# Side-chain recognition between a minibinder and a DUF1858 protein

A lysine stood at the edge of the binding site, offering a charged tip for salt bridges and a long hydrocarbon stem for nonpolar contact. Beside it lay a patch of leucine, isoleucine and aromatic side chains. This surface belonged to the target, a DUF1858 domain-containing protein from Sulfurihydrogenibium, and its partner was a helical minibinder of 88 residues.

Target sequence: MKLNLESKISDIFKHYPYLEEKFKPYLSYFYEEKLDGILFRKLSLMGALKLLNLPEEDREKIIQEFYKTVNKH

Starting binder: SADEKRQRKLRELDKIIDIIAKKYGVSQLRTATLKFIVKALSNEEEESEEEKDEYLEELIQRIRRVAEKLGGEAERELRKLLDEVENN

Structure prediction before any mutation:
């Protein structure tokens, strides 16, 4: 399927569970606050990166890993 | 209508989140997250009415937990406002 950075996080993790494992350390706030249910169905990956205000290096790493995984199918 | 009542509650919750952020100094990450949820629910068109009500109730309870952690006068003020939202 054609997922992109504006796809809902829940959809991304549903299609690519590997990415949930890789991104979990960066998204720990959401899991610790139990926001993964209500938030991941409405928030995109890019939206989460902006909301968390991650360092540019971390954002770039996440974006690269996303495309690398999605482009492999 | 049910949608008008939900939208009114969301507007009131937005004001309550502003009080939490502005008056009681809760972190920007927490308040921005709550504001995002308010906005998402306000613009939701595809979820069932039951799902929208479930999300609204979850949001109200999350804000109640923030009030409880603040305690004291903050908790009393916020609890009164939240009770008014749920009961009206």
């Amino acid at each position: 399927m054609k997922l992109n950075l504006e796809s809902k996080i829940s959809d991304i993790f549903k299609h690519y569970p590997y990415l949930e494992e890789k991104f979990k350390p960066y998204l720990s706030y959401f899991y610790e606050e139990k926001l993964d249910g209500i938030l991941f169905r409405k928030l995109s990956l890019m939206g989460a990166l902006k909301l968390l205000n991650l360092p540019e290096e971390d954002r770039e790493k996440i974006i690269q890993e996303f495309y690398k995984t999605v482009n492999k199918h | 209508s049910a949608d008008e009542k939900r939208q009114r509650k969301l507007r009131e919750l937005d004001k309550i989140i502003d009080i939490i952020a502005k008056k009681y100094g809760v972190s920007q990450l927490r308040t921005a997250t709550l504001k995002f949820i308010v906005k998402a629910l306000s613009n939701e068109e595809e979820e069932s009415e039951e799902e929208k009500d479930e999300y609204l109730e979850e949001l109200i309870q999350r804000i109640r937990r923030v009030a409880e952690k603040l305690g004291g006068e903050a908790e009393r003020e916020l609890r009164k406002l939240l009770d008014e939202v749920e009961n009206n």

All structures and effects on binding were computed with a model, not measured.

Initially, the binder's second helix laid Leu29, Thr33, Phe36, Ile37 and Ala40 across the site, while its Arg30 paired with target Glu33. The binder's loop residues Glu44 and Glu47 formed salt bridges to the lysine, Lys42, and its third helix contributed Tyr55, Glu58 and Arg62.

## Step 1: A32P

With A32P, the modelled interaction got far weaker than in the starting design. Binder Ala32 had only grazed target Leu51, and the variant could not be placed reliably. Proline lacks the backbone hydrogen that a helix needs, so it probably distorted the second helix.

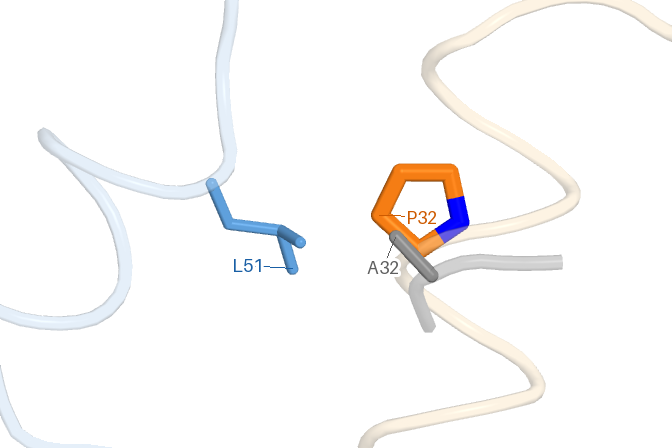
A32P beside target Leu51, with the old side chain in gray, the new one in orange and the target residue in blue. Dashes in these pictures mark polar contacts in a single prediction; a bond that most other predictions lack is treated as absent in the text.

## Step 2: A32M, T33L, F36W

Combining A32M, T33L and F36W brought a large predicted loss. Binder Thr33 had rested on target Leu35, and Phe36 against the target's Leu39, Lys42 and Leu43. Enlarging three nearby side chains may have spoiled the fit of the helix, but no dependable complex emerged to show how.

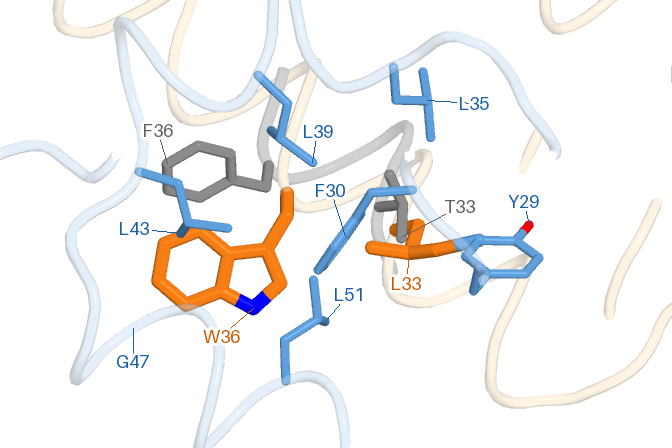
T33L and F36W among target residues including Leu35, Leu39, Leu43 and Leu51.

## Step 3: E47L, E58A

The variant carrying E47L and E58A was predicted to bind worse. The changes removed a loop carboxylate that had paired with target Lys42 and shortened a third-helix side chain that had leaned on target Ile38. Either could have mattered, and the variant's position on the target was uncertain.

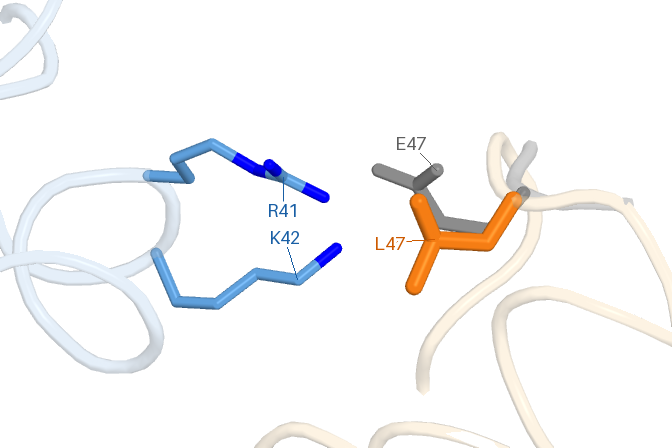
E47L near target Arg41 and Lys42, with the variant superimposed on the earlier design's pose.

## Step 4: L29W, F36Q, I37K

Computed binding went down sharply with L29W, F36Q and I37K. Binder Leu29 had met target Tyr29, Leu51 and Leu52, while Ile37 had covered target Ile38 and Leu39. No trustworthy arrangement was found, but glutamine and lysine would plausibly resist giving up water to face such a nonpolar surface.

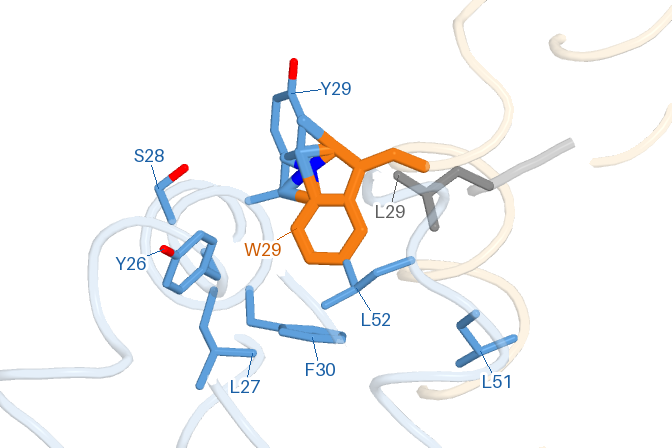
L29W with surrounding target residues, including Tyr29, Phe30, Leu51 and Leu52.

## Step 5: L29H, R30E, R62G

Together, L29H, R30E and R62G were predicted to diminish binding. The binding geometry was unresolved, leaving several possible causes. Histidine made a hydrophobic contact more polar, glutamate put a like charge where Arg30 had paired with target Glu33, and glycine left no side chain to cover target Leu35. The starting design remained the best so far.

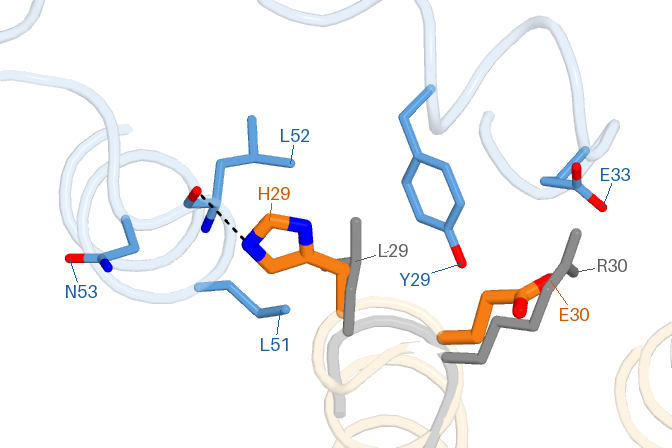
L29H and R30E near target Tyr29, Glu33, Leu51 and Leu52.

## Step 6: R62I

The single change R62I made the modelled interaction far stronger and was carried forward. On the binder's third helix, Arg62 had hydrogen-bonded to the backbone of target Glu33 and Lys34 while lying against Leu35. Isoleucine kept only the Leu35 contact.

Elsewhere, binder Leu41 reached target Ile38, Glu58 hydrogen-bonded to that residue's backbone, and Arg65 settled against target Lys34. A compact hydrophobic side chain probably suited Leu35 better and let its neighbours seat more closely.

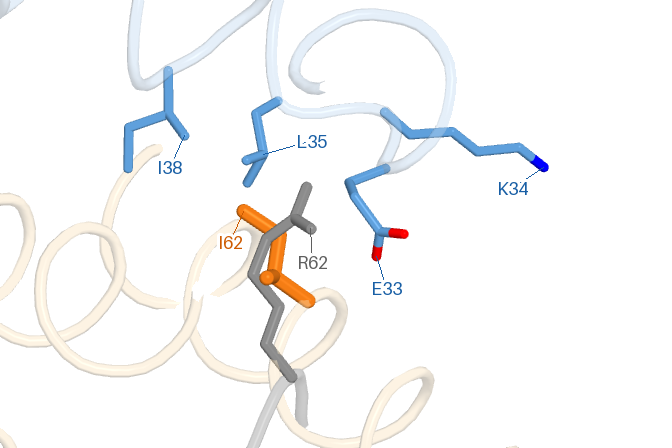
R62I with target Glu33, Lys34, Leu35 and Ile38.

## Step 7: F36T, I62Y, K69R

Against the new best design, F36T, I62Y and K69R produced a large predicted loss. Binder Tyr62 still met target Leu35 and added a hydrogen bond to Glu33, and Arg69 preserved its predecessor's salt bridge to that glutamate. Thr36, however, merely brushed target Leu43 and Leu51, and the binder's Leu41 and Tyr55 left target Ile38. Removal of the phenyl ring was a likely cause, though it was not tested alone.

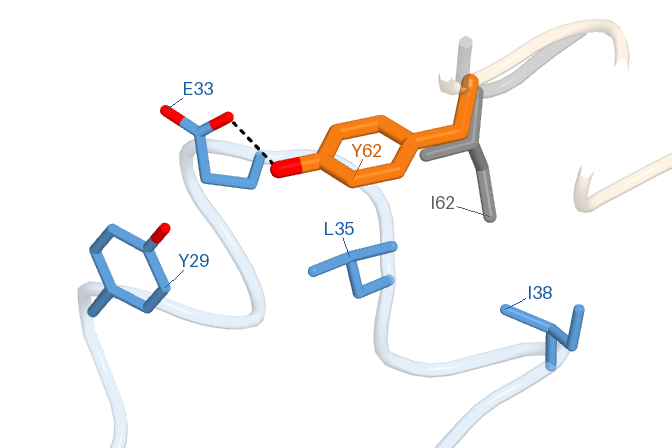
I62Y with target Tyr29, Glu33, Leu35 and Ile38.

## Step 8: R65N

R65N lowered computed binding. Binder Arg65 had lain along target Lys34, whereas asparagine made no lasting contact. Because arginine and lysine are both positive, the benefit presumably came from arginine's reach and hydrocarbon stem, which the short amide could not reproduce.

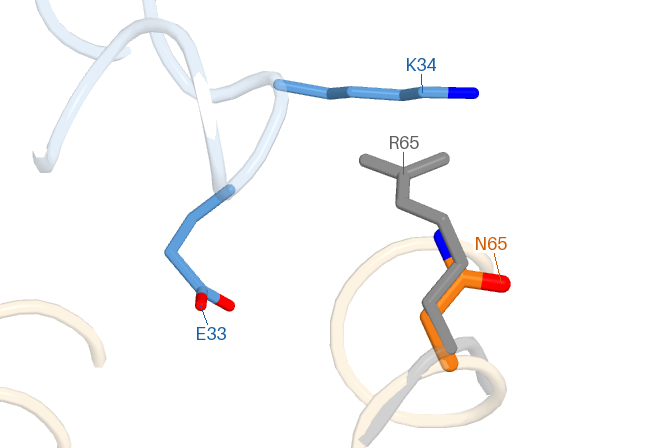
R65N opposite target Glu33 and Lys34.

## Step 9: I37Q, L59I

With I37Q and L59I, the design was predicted to bind far worse. Binder Gln37 stayed against target Leu39 but lost Ile38, and contacts made by the binder's Thr33, Leu41 and Tyr55 also fell away. A polar amide probably suited this hydrophobic patch poorly. Position 59 had no persistent target contact in either form, although an effect on the binder's fold remained possible.

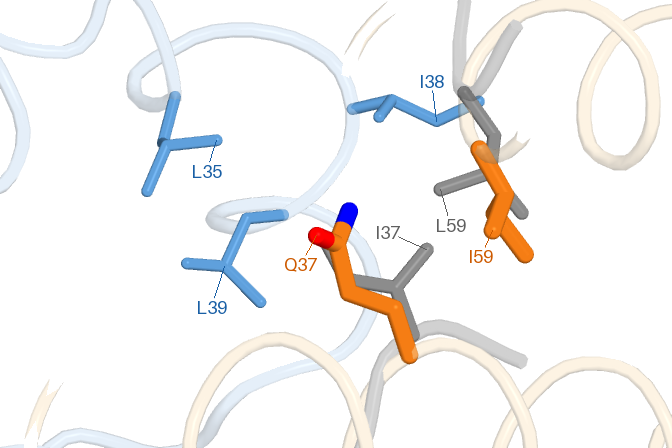
I37Q and L59I with target Leu35, Ile38 and Leu39.

## Step 10: F36W, Y55R, R65Q

The modelled interaction got much weaker with F36W, Y55R and R65Q. Binder Trp36 touched the same target residues as phenylalanine, but nearby Ala40 parted from target Lys42, suggesting a shifted fit. Arg55 gave up tyrosine's contact with target Ile38 and brought a positive charge close to target Arg41, probably causing repulsion. Gln65 lost hold of target Lys34, so all three changes could have contributed.

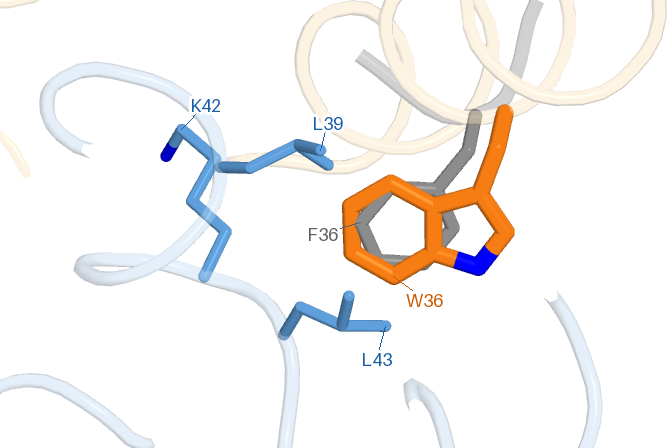
F36W against target Leu39, Lys42 and Leu43.

## Step 11: A40L

A40L alone was predicted to diminish binding greatly. Leucine still met target Lys42, as alanine had, but contacts disappeared along the binder's second helix: Leu29 with target Leu51, Thr33 with target Leu39, and Phe36 with target Lys42. The larger side chain apparently acted as a wedge where a methyl group had allowed close approach.

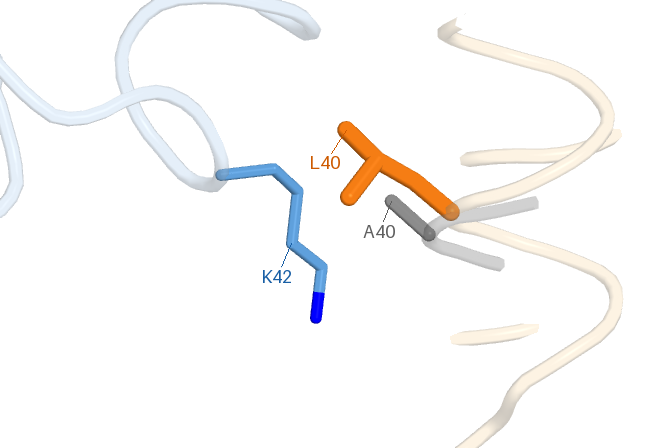
A40L beside target Lys42.

## Step 12: R30M, I37L

Computed binding went up with R30M and I37L, and both joined R62I in the best design so far. Binder Met30 replaced the salt bridge to target Glu33 with an uncharged contact, while Leu37 kept target Ile38 and Leu39 covered.

Binder Leu41 also reached target Lys42, and Arg65 hydrogen-bonded to the backbone of target Glu33 and Lys34, although Glu58 lost its backbone bond to target Ile38. The gain could not be assigned to either change, but the salt bridge at position 30 appeared dispensable.

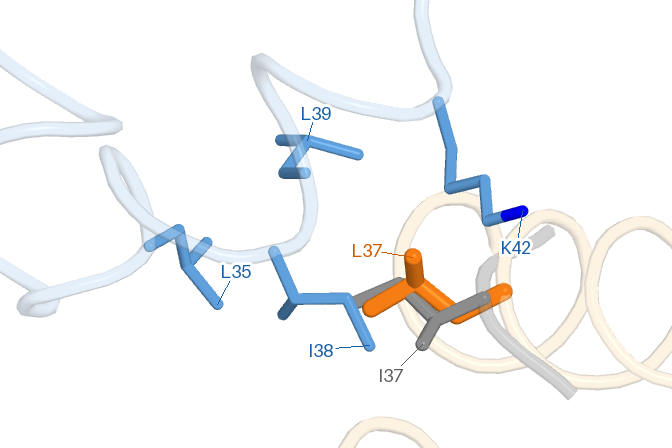
I37L with target Leu35, Ile38, Leu39 and Lys42.

## Step 13: A32R, F36Y, E47M

A32R, F36Y and E47M led to a large predicted loss. Binder Arg32 gained a hydrogen bond to the backbone of target Leu51, but target Lys42 lost both the ring at position 36 and the salt bridge from position 47. Binder Leu41 also withdrew from target Ile38 and Lys42. The new bond probably could not offset this loosening around the lysine.

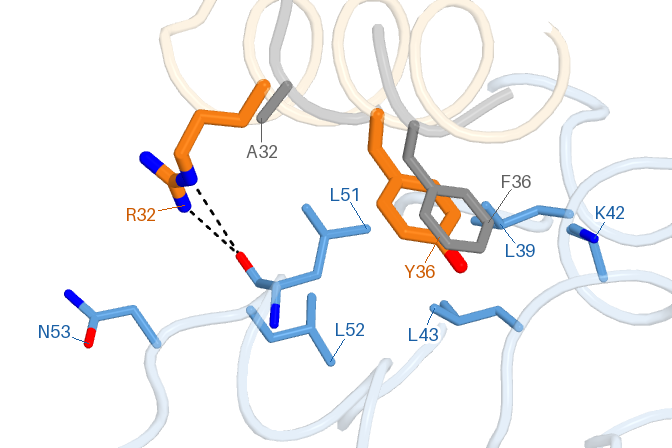
F36Y and A32R near target Leu39, Lys42, Leu43 and Leu51.

## Step 14: L29V, F36E, K69Y

The design with L29V, F36E and K69Y was predicted to bind much worse. The shorter Val29 retained target Tyr29 but no longer reached Leu51 or Leu52. Binder Glu36 abandoned target Leu39, Lys42 and Leu43, and Tyr69 forfeited the salt bridge to target Glu33. Even with a lysine nearby, a carboxylate seemed a poor substitute for the phenyl ring, though its share of the loss was unknown.

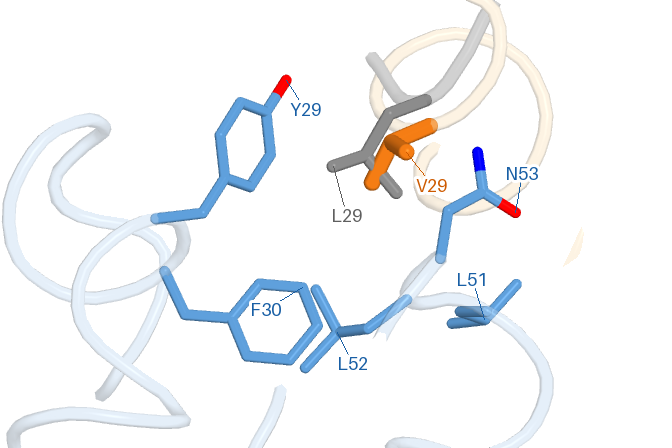
L29V with target Tyr29, Phe30, Leu51 and Leu52.

## Step 15: E58L, R65Q

E58L and R65Q weakened the modelled interaction. Binder Leu58 remained against target Ile38 but could not pair with Arg41. Gln65 only skimmed target Glu33 and Lys34, whose backbone arginine had hydrogen-bonded. Shortening position 65 was a plausible cause, given the result of R65N alone.

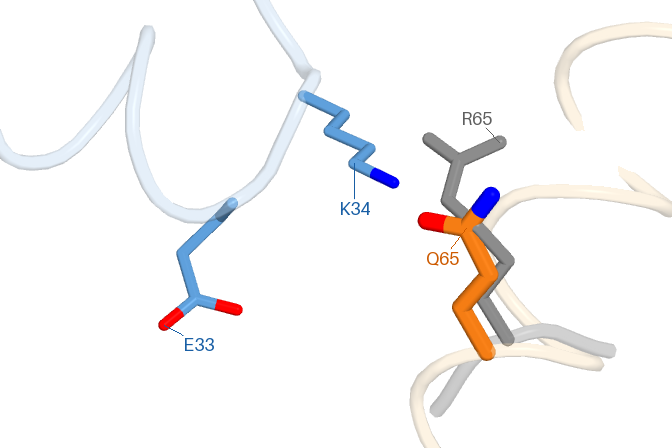
R65Q opposite target Glu33 and Lys34.

## Step 16: I20M, T33I, Y55D

I20M, T33I and Y55D were predicted to boost binding, and all three were carried forward. Binder Thr33 had touched target Leu35 and Leu39, and isoleucine extended that reach to Tyr29, Phe30 and Leu51. Binder Asp55 kept contact with target Ile38 and formed salt bridges to Arg41 and Lys42, where tyrosine had offered no charge.

Met20, on the binder's first helix, made no sustained target contact. Fuller hydrophobic burial and complementary charge were both reasonable explanations, but no variant separated them.

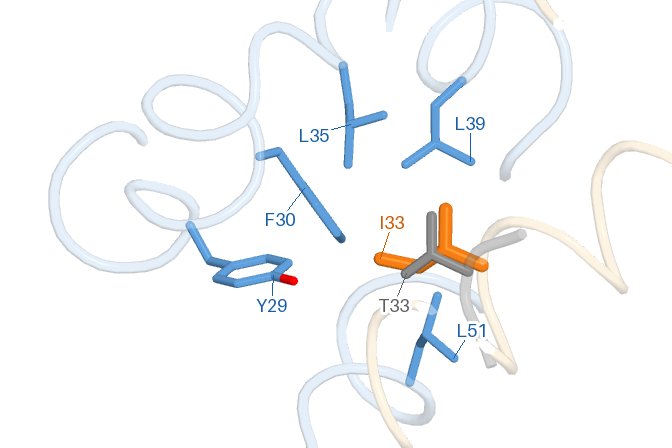
T33I among target Tyr29, Phe30, Leu35, Leu39 and Leu51.

## Step 17: E58V

E58V left computed binding essentially unchanged and was not adopted. Valine preserved the binder's contact with target Ile38 while losing the hydrogen bond to its backbone and the salt bridge to target Arg41. Those polar interactions may have done little more than repay the cost of removing water from the glutamate.

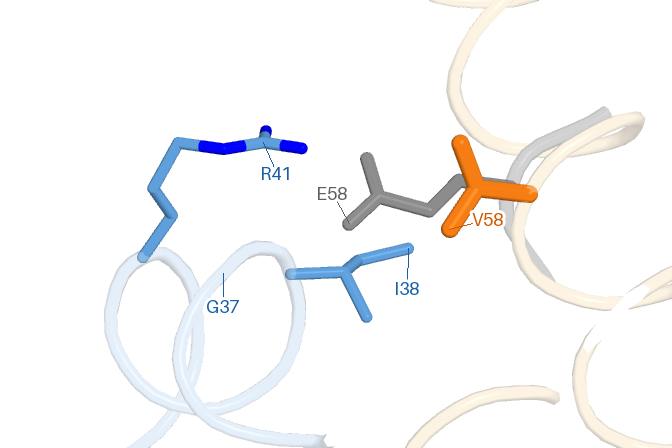
E58V near target Gly37, Ile38 and Arg41.

## The final design and what the target favors

The best design overall came from step 16. It carried I20M, R30M, T33I, I37L, Y55D and R62I, had a confidently modelled interface, and was predicted to bind far better than the start.

Final binder: SADEKRQRKLRELDKIIDIMAKKYGVSQLMTAILKFLVKALSNEEEESEEEKDEDLEELIQIIRRVAEKLGGEAERELRKLLDEVENN

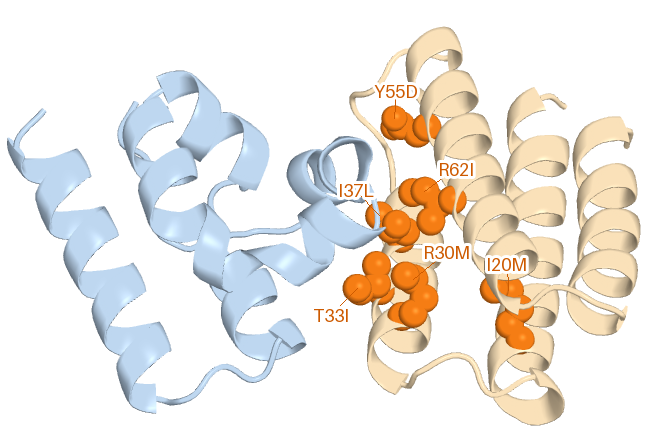
The whole final complex, with the target in pale blue, the binder in pale orange and the side chains that differ from the start as orange spheres.

The predictions favored a closely fitted hydrophobic face, with binder Leu29, Ile33, Phe36, Leu37 and Leu41 covering the target's Tyr29, Leu35, Ile38, Leu39, Leu43 and Leu51. Single changes gave the clearest evidence, supporting a compact isoleucine at binder position 62 against target Leu35, a small alanine at 40 beside target Lys42, and a long arginine at 65 reaching target Lys34.

Around that face, the favored design matched the target's charges. Binder Glu44, Glu47 and Asp55 gathered around target Lys42, with Asp55 also engaging Arg41, while binder Lys69 paired with target Glu33. Binder positions 30 and 58 could do without their salt bridges.

The predictions argued against proline in the second helix, bulk at position 40 and a shorter side chain at 65. Combined changes also cautioned, less conclusively, against polar residues at 37, positive charge at 55 and removal of the acid at 47. Every variant that replaced binder Phe36, even with another aromatic residue, suffered a large predicted loss, although each carried other changes too.